Reading swaps at a nanobody interface

The target is an NAD(P)-binding domain-containing protein from Lactobacillaceae.

Target sequence: MKVFVIGAHGQVGQQLVQSLLAQGDTVTGGYRDPATQAPAAAPRLISTKLDLDDTIGQMASLFTGQDAVAFAAGSRGKALLRVDLDGAIKAERAAEQAGVQRFVMLSALNAEQPGQWPAALYDYYIAKYYADEWLKRNTQLNYVIVQPGALTNDAGTGKVTLTPAGTAAIPRADVAAAIAAVLHSSLQRTTIKLASGPDLISDVIK
Starting nanobody, the first "best design so far": DVQLQESGGGLVQAGGSLRLSCAASGSLDDFYVVGWWRQAPGKEREFVARIMGDGSTRLADSVKGRFTISIDSAENTLALQMNRLKPEDTAVYYCFAYDGAEYWGQGTQVTVSS

This is the structural model for those sequences.
């Protein structure tokens, strides 16, 4: 499978690239500055410049010929409107324009439930919610929205739950492994909620 | 792993002021959100104030006009200036940072006597 990873330099994005390569995919990583951000050269790894301020047409030309797009980008709160919201929506529209049907969105747990948004992260959840809603309502993409609980830097366990509690947590490594599994799964036009749990990723994401 | 260390807590009379500081082992500029939460005895941890990566701030209604949150980029510290303190501000104050993962300090006690 040829997968384009948006946000390949991010903490989840780096691990997603590695998970995809490990399962035999060809990966194109999108980097704002590949000269400083791209990993060492590797078989089946292509690194390219992607700026989420680019036009839909510019992004579509990067996505042409890919089997899937995975969105794992964020601005670290520095540009929620331009990057996390508009950048995400432009990437969704660019995938449609390029004829790429498979789109996986890294979102946040219960983004569609504003009453549950943490007060400290309210603006971050605004961007995630409306990017998710555009994907669902305004595209024909074969999407999966992945909503993890609070991320941790612990070692991955390979085990998750798809029915997390509202305060649930999950290692970044397991989020990346789950997204890699989702890209190859039969899941279509759905949202999955994700946390650490007792189930093997391979058992619950097929 | 990111470590957060609070300082500046203590005992103060009502109407007084305290300044809390939080030092981080990593650059505070790398977080989406940095901020302060507090927990009074027998209560849930509650939001106090935060700064987003774009520099915007938000304070809980209960502390607006009395508390100020800031970052000293040169010192790489997060500060909470607490003025006109009330007995109901008595709590353990926690430094908080978020980059997709949550990071918490060990907390510093603030006690406001009547």
């Amino acid at each position: 499978m040829k997968v384009f990873v948006i946000g390949a330099h991010g903490q989840v994005g780096q691990q997603l690239v590695q998970s995809l390569l490990a399962q035999g995919d060809t990966v194109t990583g999108g980097y704002r500055d590949p000269a400083t951000q791209a990993p060492a050269a590797a078989p089946r790894l292509i690194s390219t410049k992607l700026d989420l301020d680019d036009t839909i047409g510019q992004m579509a030309s990067l996505f042409t010929g890919q089997d899937a797009v995975a969105f794992a980008a964020g601005s670290r709160g520095k540009a929620l409107l331009r990057v996390d919201l508009d950048g995400a929506i432009k990437a969704e529209r660019a995938a449609e324009q390029a004829g790429v049907q498979r789109f996986v969105m890294l979102s946040a747990l219960n983004a569609e439930q504003p009453g549950q948004w943490p007060a400290a992260l309210y603006d971050y959840y605004i961007a995630k919610y409306y990017a998710d809603e555009w994907l669902k309502r305004n595209t024909q993409l074969n999407y999966v929205i992945v909503q993890p609980g609070a991320l941790t830097n612990d070692a991955g366990t390979g085990k998750v739950t798809l029915t997390p509690a509202g305060t649930a947590a999950i290692p970044r490594a397991d989020v990346a492994a789950a997204i890699a599994a989702v890209l190859h799964s039969s899941l279509q036009r759905t949202t999955i909620k994700l946390a650490s749990g007792p189930d093997l990723i391979s058992d619950v994401i097929k | 792993d990111v470590q957060l260390q609070e300082s500046g807590g203590g005992l103060v009379q009502a109407g007084g002021s305290l300044r809390l500081s939080c030092a981080a082992s990593g650059s505070l500029d790398d977080f989406y959100v940095v901020g302060w939460w507090r927990q009074a005895p027998g209560k849930e941890r509650e939001f106090v104030a935060r700064i987003m990566g774009d520099g915007s701030t938000r304070l809980a209604d209960s502390v607006k006009g009395r508390f100020t949150i800031s970052i000293d980029s040169a010192e790489n510290t997060l500060a909470l200036q607490m003025n006109r303190l009330k007995p109901e501000d008595t709590a353990v104050y926690y430094c908080f940072a978020y980059d997709g993962a949550e990071y918490w300090g060990q907390g510093t006690q603030v006690t406001v006597s009547s």

Every structure and every binding outcome below is a computed, reasonable guess, not a measured result.

1. Would the p.Met52Tyr, p.Gly53Glu, p.Phe96Tyr mutant outcompete the best design so far for the target? No, it would plausibly lose. In the binder's CDR2, Met52 packs against target Leu80 and Gly53 grazes Arg76, Gly77 and Lys78; in CDR3, Phe96 grazes Ala120. The mutant's pose is too uncertain to give new contacts. Side chain bulk at position 53, where glycine has none, may be part of the trouble. The starting design stays.

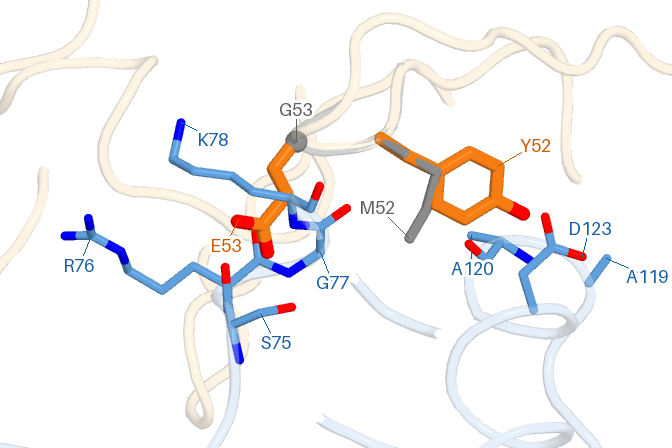
Close-up of p.Met52Tyr and p.Gly53Glu laid onto the earlier pose (old side chains gray, new orange, target blue), with target Arg76, Gly77 and Lys78. Only one of the repeated predictions is pictured each time, with dashes for its possible hydrogen bonds; the text follows the consensus of the predictions, so the two can differ.

2. Is this a worse binder after p.Met52Gln, p.Ala101Leu and p.Tyr103His? Yes, it is predicted to bind worse. Met52 rests on target Leu80, and in CDR3 Ala101 packs on Leu151 while Tyr103 hydrogen-bonds to Asn153. No replacement can be placed reliably. Polar Gln probably suits greasy Leu80 less well than Met does, but the three swaps can't be told apart. The starting design stays.

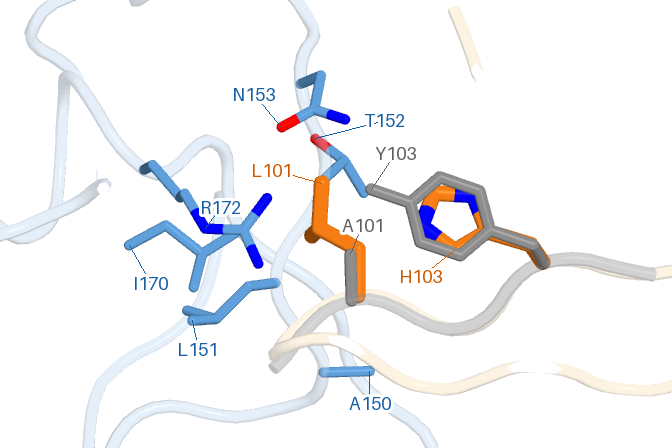
Close-up of p.Ala101Leu and p.Tyr103His laid onto the earlier pose, with target Leu151 and Asn153.

3. Is the p.Tyr32Phe, p.Ala101Ile mutant worse at binding than the best design so far? Yes, the prediction is worse. Tyr32, in the binder's CDR1, packs on target Arg76 and Tyr124; Ala101 packs on Leu151. The new contacts can't be read with confidence. Phe is still aromatic, so the bulkier Ile101 may be the larger problem, though the pair leaves this open. The starting design stays.

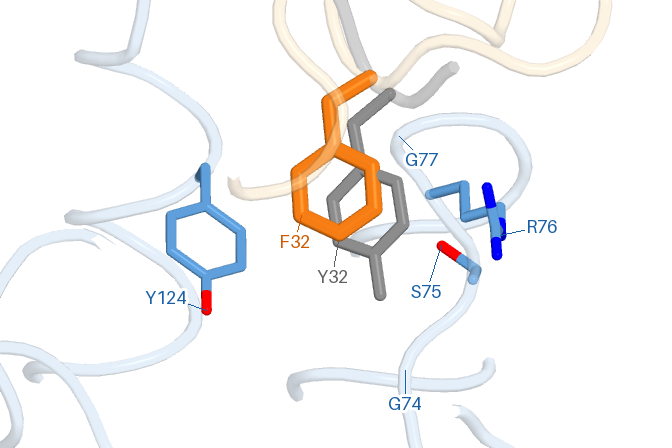
Close-up of p.Tyr32Phe, with target Arg76 and Tyr124.

4. Would p.Tyr32Asp with p.Glu102Gln hurt how this binder sticks to the target? No, it should actually help. Asp32 still packs on target Arg76 but gives up Tyr124, while residue 102, in CDR3, just grazes Leu151 before and after. The contacts alone don't explain the gain; Asp's charge, opposite to that of Arg76, may contribute. This mutant becomes the best design so far.

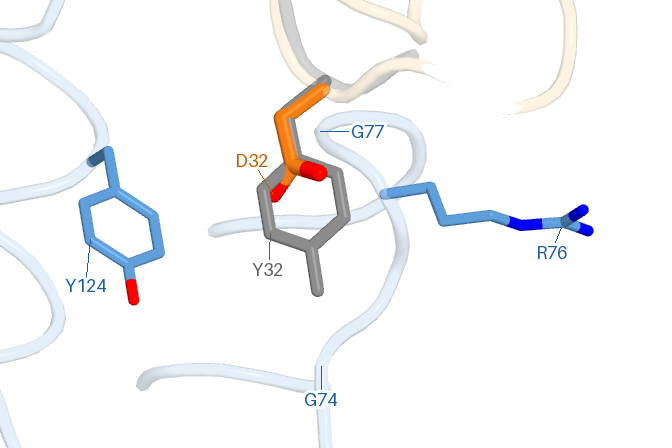
Close-up of p.Tyr32Asp, with target Arg76 and Tyr124.

5. Say whether p.Phe31Leu plus p.Gly100Leu hurts or helps the binder's predicted binding. It hurts, by a large margin. Phe31, in CDR1, only grazes target Arg76, whereas Gly100, in CDR3, shares a backbone-to-backbone hydrogen bond with Leu151. The model finds no dependable pose for the mutant. A bulky side chain at position 100 may disturb that close backbone pairing. The best design so far is unchanged.

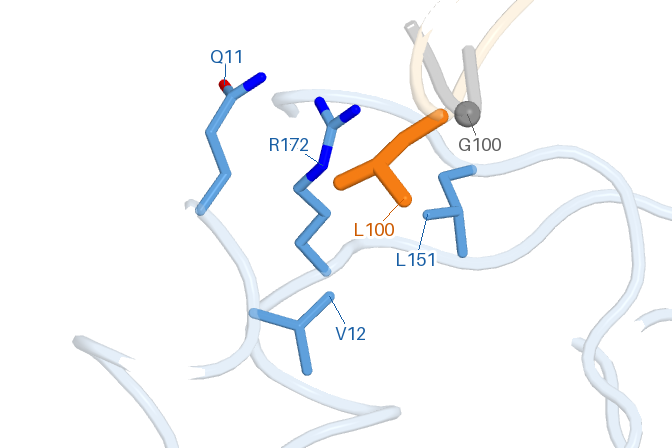
Close-up of p.Gly100Leu laid onto the earlier pose, with target Leu151 and Arg172.

6. Would the p.Val33Pro, p.Arg58Leu, p.Tyr98Asp mutant outcompete the best design so far? No, it would plausibly lose heavily. Val33 (CDR1) and Tyr98 (CDR3) both pack on target Leu121, and Arg58 (CDR2) brushes Ala119 and Tyr122. The replacements have no trustworthy placement. Asp98 would set a charge against greasy Leu121, a likely mismatch, but the trio doesn't isolate it. The best design so far is unchanged.

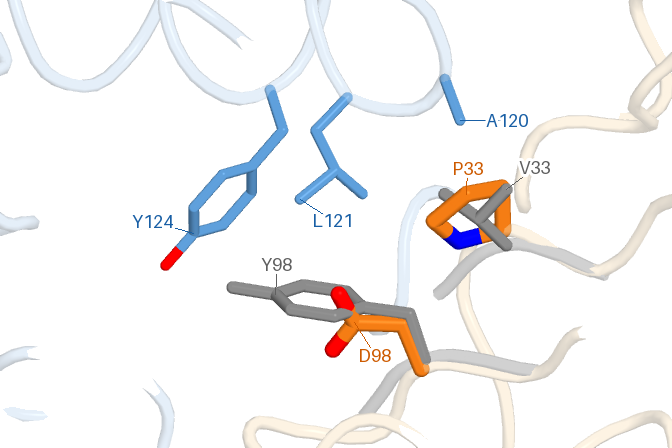
Close-up of p.Val33Pro and p.Tyr98Asp laid onto the earlier pose, with target Leu121 and Tyr124.

7. Is this a worse binder after p.Phe31Leu, p.Asp32Met and p.Gly100Asp than the best design so far? Yes, it is expected to bind worse. Leu31 still only grazes target Arg76. Met32 packs on Arg76 and adds Tyr124; Asp100 gains a salt bridge with Arg172 but loses the backbone bond to Leu151. Elsewhere, the binder's Asp29 and Asp30 lose their salt bridges with Lys78 and Arg76. Those losses probably outweigh the gains. The best design so far is kept.

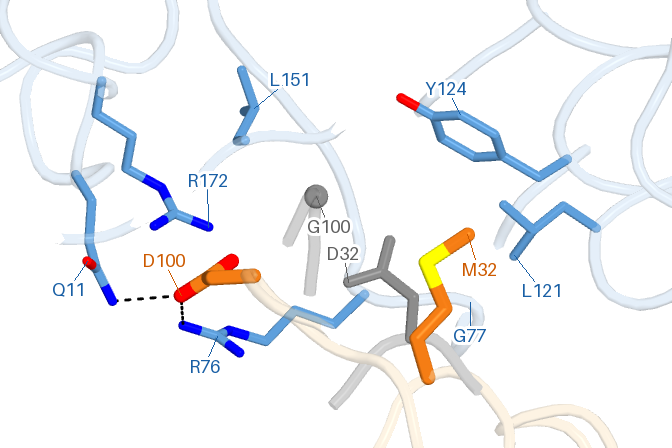
Close-up of p.Asp32Met and p.Gly100Asp, with target Arg76, Tyr124, Leu151 and Arg172.

8. Is the p.Phe31Tyr, p.Arg50Ala mutant worse at binding than the best design so far? Yes, much worse, by prediction. Phe31 has only a light touch on target Arg76, but Arg50, in CDR2, packs on Ala120 and forms a salt bridge with Asp123. The mutant's own contacts are unclear. Ala has no charge to offer Asp123, which may well matter most here. The best design so far is kept.

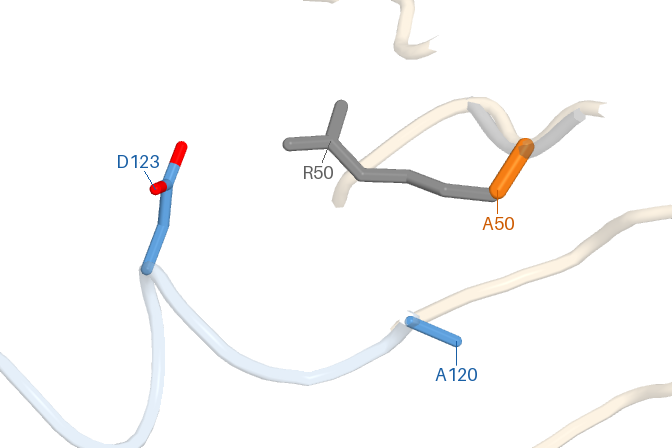
Close-up of p.Arg50Ala laid onto the earlier pose, with target Ala120 and Asp123.

9. Would p.Tyr98Phe hurt how this binder sticks to the target? No, it is predicted to help. Tyr98 packs on target Leu121; Phe98 keeps that contact and adds Tyr124. Nearby, the binder's Asp32 side chain now hydrogen-bonds to the backbone of Gly77, and Phe96 packs on Leu121. Dropping a polar hydroxyl probably suits this greasy, aromatic patch. As the only swap, it earns the credit, and the mutant becomes the best design so far.

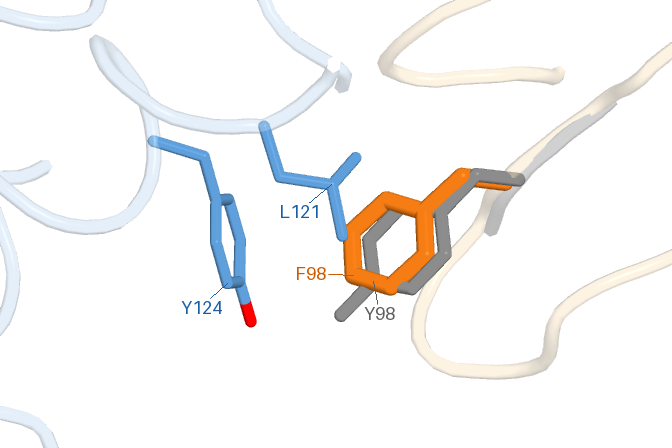
Close-up of p.Tyr98Phe, with target Leu121 and Tyr124.

10. Say whether p.Asp30Gln, p.Gly53Met and p.Arg58Asn together hurt or help the predicted binding. They hurt, badly. In the best design so far, Asp30 forms a salt bridge with target Arg76, Arg58 forms one with Asp123, and Gly53 grazes Arg76, Gly77 and Lys78. The new contacts can't be trusted. Gln and Asn are uncharged, so both salt bridges would go, a plausible but unseparated cause. The best design so far is unchanged.

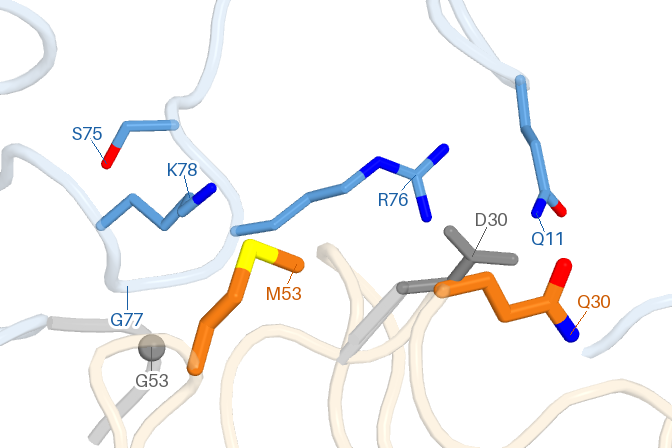
Close-up of p.Asp30Gln and p.Gly53Met, with target Arg76, Gly77 and Lys78.

11. Would the p.Asp32Ile, p.Phe98Trp, p.Gln102Tyr mutant outcompete the best design so far? Yes, plausibly it would. Ile32 packs on target Arg76 and Tyr124, giving up Asp32's bond to Gly77. Trp98 keeps Leu121 and Tyr124, and Tyr102 moves from grazing Leu121 and Leu151 to packing on Ala150. Phe96 loses Leu121. Removing Asp32 also takes a negative charge away from target Asp84, which may help, but the three share the credit. This mutant becomes the best design so far.

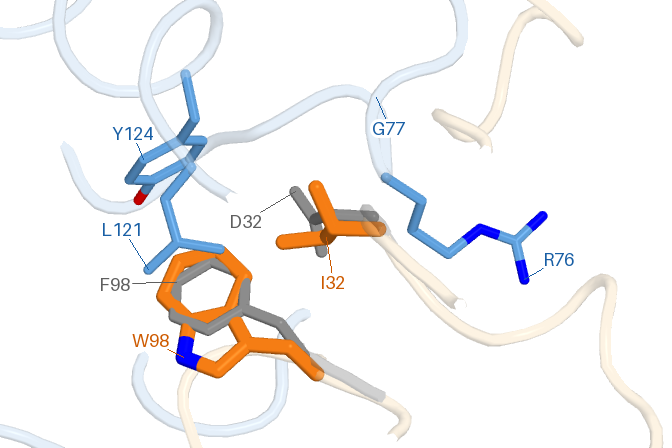
Close-up of p.Asp32Ile and p.Phe98Trp, with target Arg76, Gly77, Leu121 and Tyr124.

12. Is this a worse binder after p.Asp29Glu and p.Arg50Trp than the best design so far? Yes, it is predicted to bind much worse. Asp29, in CDR1, forms a salt bridge with target Lys78; Arg50 packs on Ala120 and forms one with Asp123. The mutant's pose is unreliable. Glu keeps its charge while Trp loses Arg's, so position 50 is the likelier culprit, though not a proven one. The best design so far is kept.

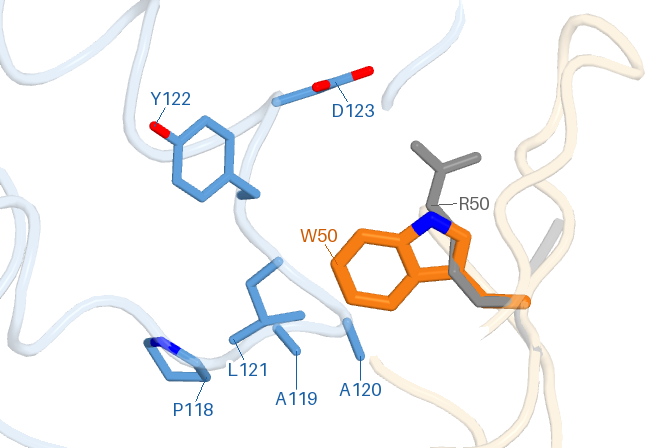
Close-up of p.Arg50Trp laid onto the earlier pose, with target Ala120 and Asp123.

13. Is the p.Gly53Glu mutant worse at binding than the best design so far? Yes, the model puts it far behind. Gly53 merely grazes target Arg76, Gly77 and Lys78, and Glu53 can't be placed with confidence. An acid beside Arg76 and Lys78 sounds attractive, so charge doesn't explain the loss; a side chain of any size may simply not fit here. This swap stands alone, so the loss is its own. The best design so far is kept.

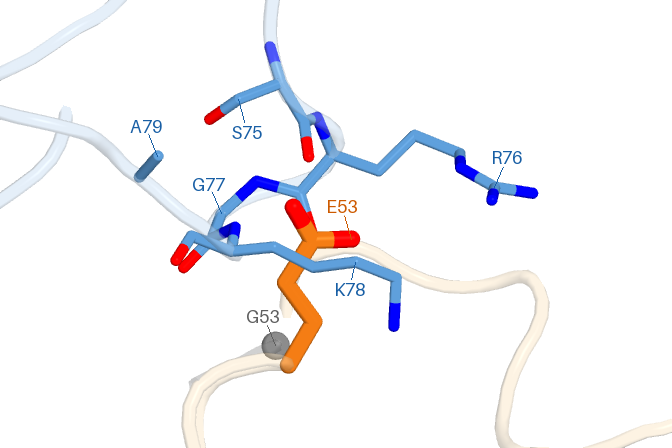
Close-up of p.Gly53Glu laid onto the earlier pose, with target Arg76, Gly77 and Lys78.

14. Would p.Asp54Ser with p.Tyr102Arg hurt how this binder sticks to the target? Yes, it's predicted to hurt. Ser54, in CDR2, keeps the backbone hydrogen bond with target Gly77 and the packing on Lys78. Arg102 only grazes Ala150, where Tyr102 packed. Arg50 gains a hydrogen bond to Ala120's backbone, but Phe47 (framework) loses Ala119 and Met52 loses Gly77 and Leu80. The lost packing probably costs more than the new bond returns. The best design so far is kept.

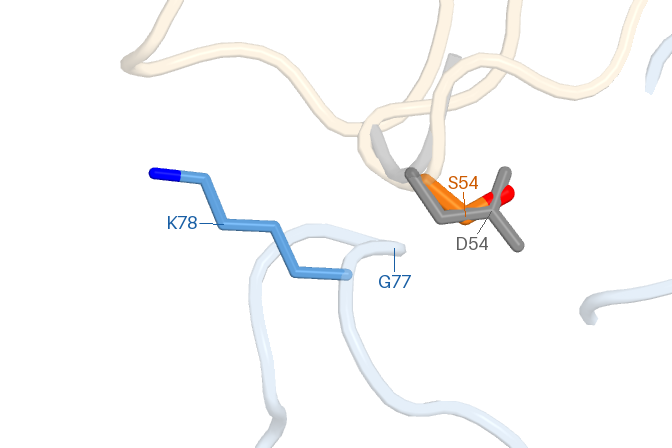
Close-up of p.Asp54Ser, with target Gly77 and Lys78.

15. Say whether p.Arg58Lys hurts or helps the binder's predicted binding. Neither; the two look evenly matched. Arg58 forms a salt bridge with target Asp123, while Lys58 keeps the positive charge but holds no steady contact. That salt bridge may add little, perhaps because Arg50 also pairs with Asp123. The best design so far stays.

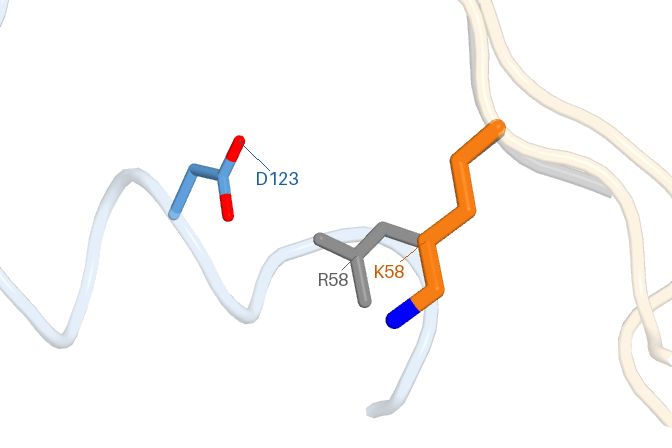
Close-up of p.Arg58Lys, with target Asp123.

The overall best is the mutant from paragraph 11, predicted to bind far better than the starting design. It differs from the start by p.Tyr32Ile, p.Tyr98Trp and p.Glu102Tyr.

Final sequence: DVQLQESGGGLVQAGGSLRLSCAASGSLDDFIVVGWWRQAPGKEREFVARIMGDGSTRLADSVKGRFTISIDSAENTLALQMNRLKPEDTAVYYCFAWDGAYYWGQGTQVTVSS

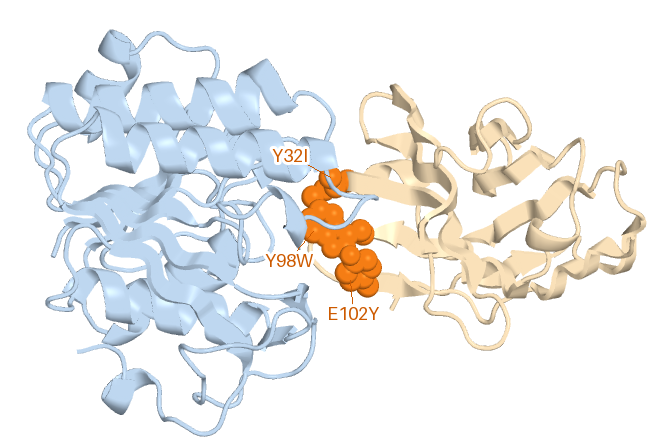
The whole final complex, target pale blue and binder pale orange, with the side chains that differ from the start as orange spheres.

What does this target want from a binder? The predictions favor a large, greasy aromatic at position 98, against target Leu121 and Tyr124: Phe beats Tyr on its own, and Trp does well in company. At position 32, Ile and Asp both appear in improved designs, so the preference is loose. Position 102 seems to suit Tyr, though only combined swaps say so.

Charge should be matched. Keep Arg50 facing target Asp123, since both mutants lacking it fall far behind, and keep Asp29 and Asp30 facing Lys78 and Arg76. Asp99, never swapped, pairs with Arg172. Position 58 accepts Arg or Lys.

Small residues matter too. Gly53 should stay glycine, the clearest warning here. Gly100 and Ala101 are best left small, and Met52 and Tyr103 left alone, although those losses all come from combined swaps. Avoid bulk in the tight spots, and avoid charge against the greasy patch around Leu121.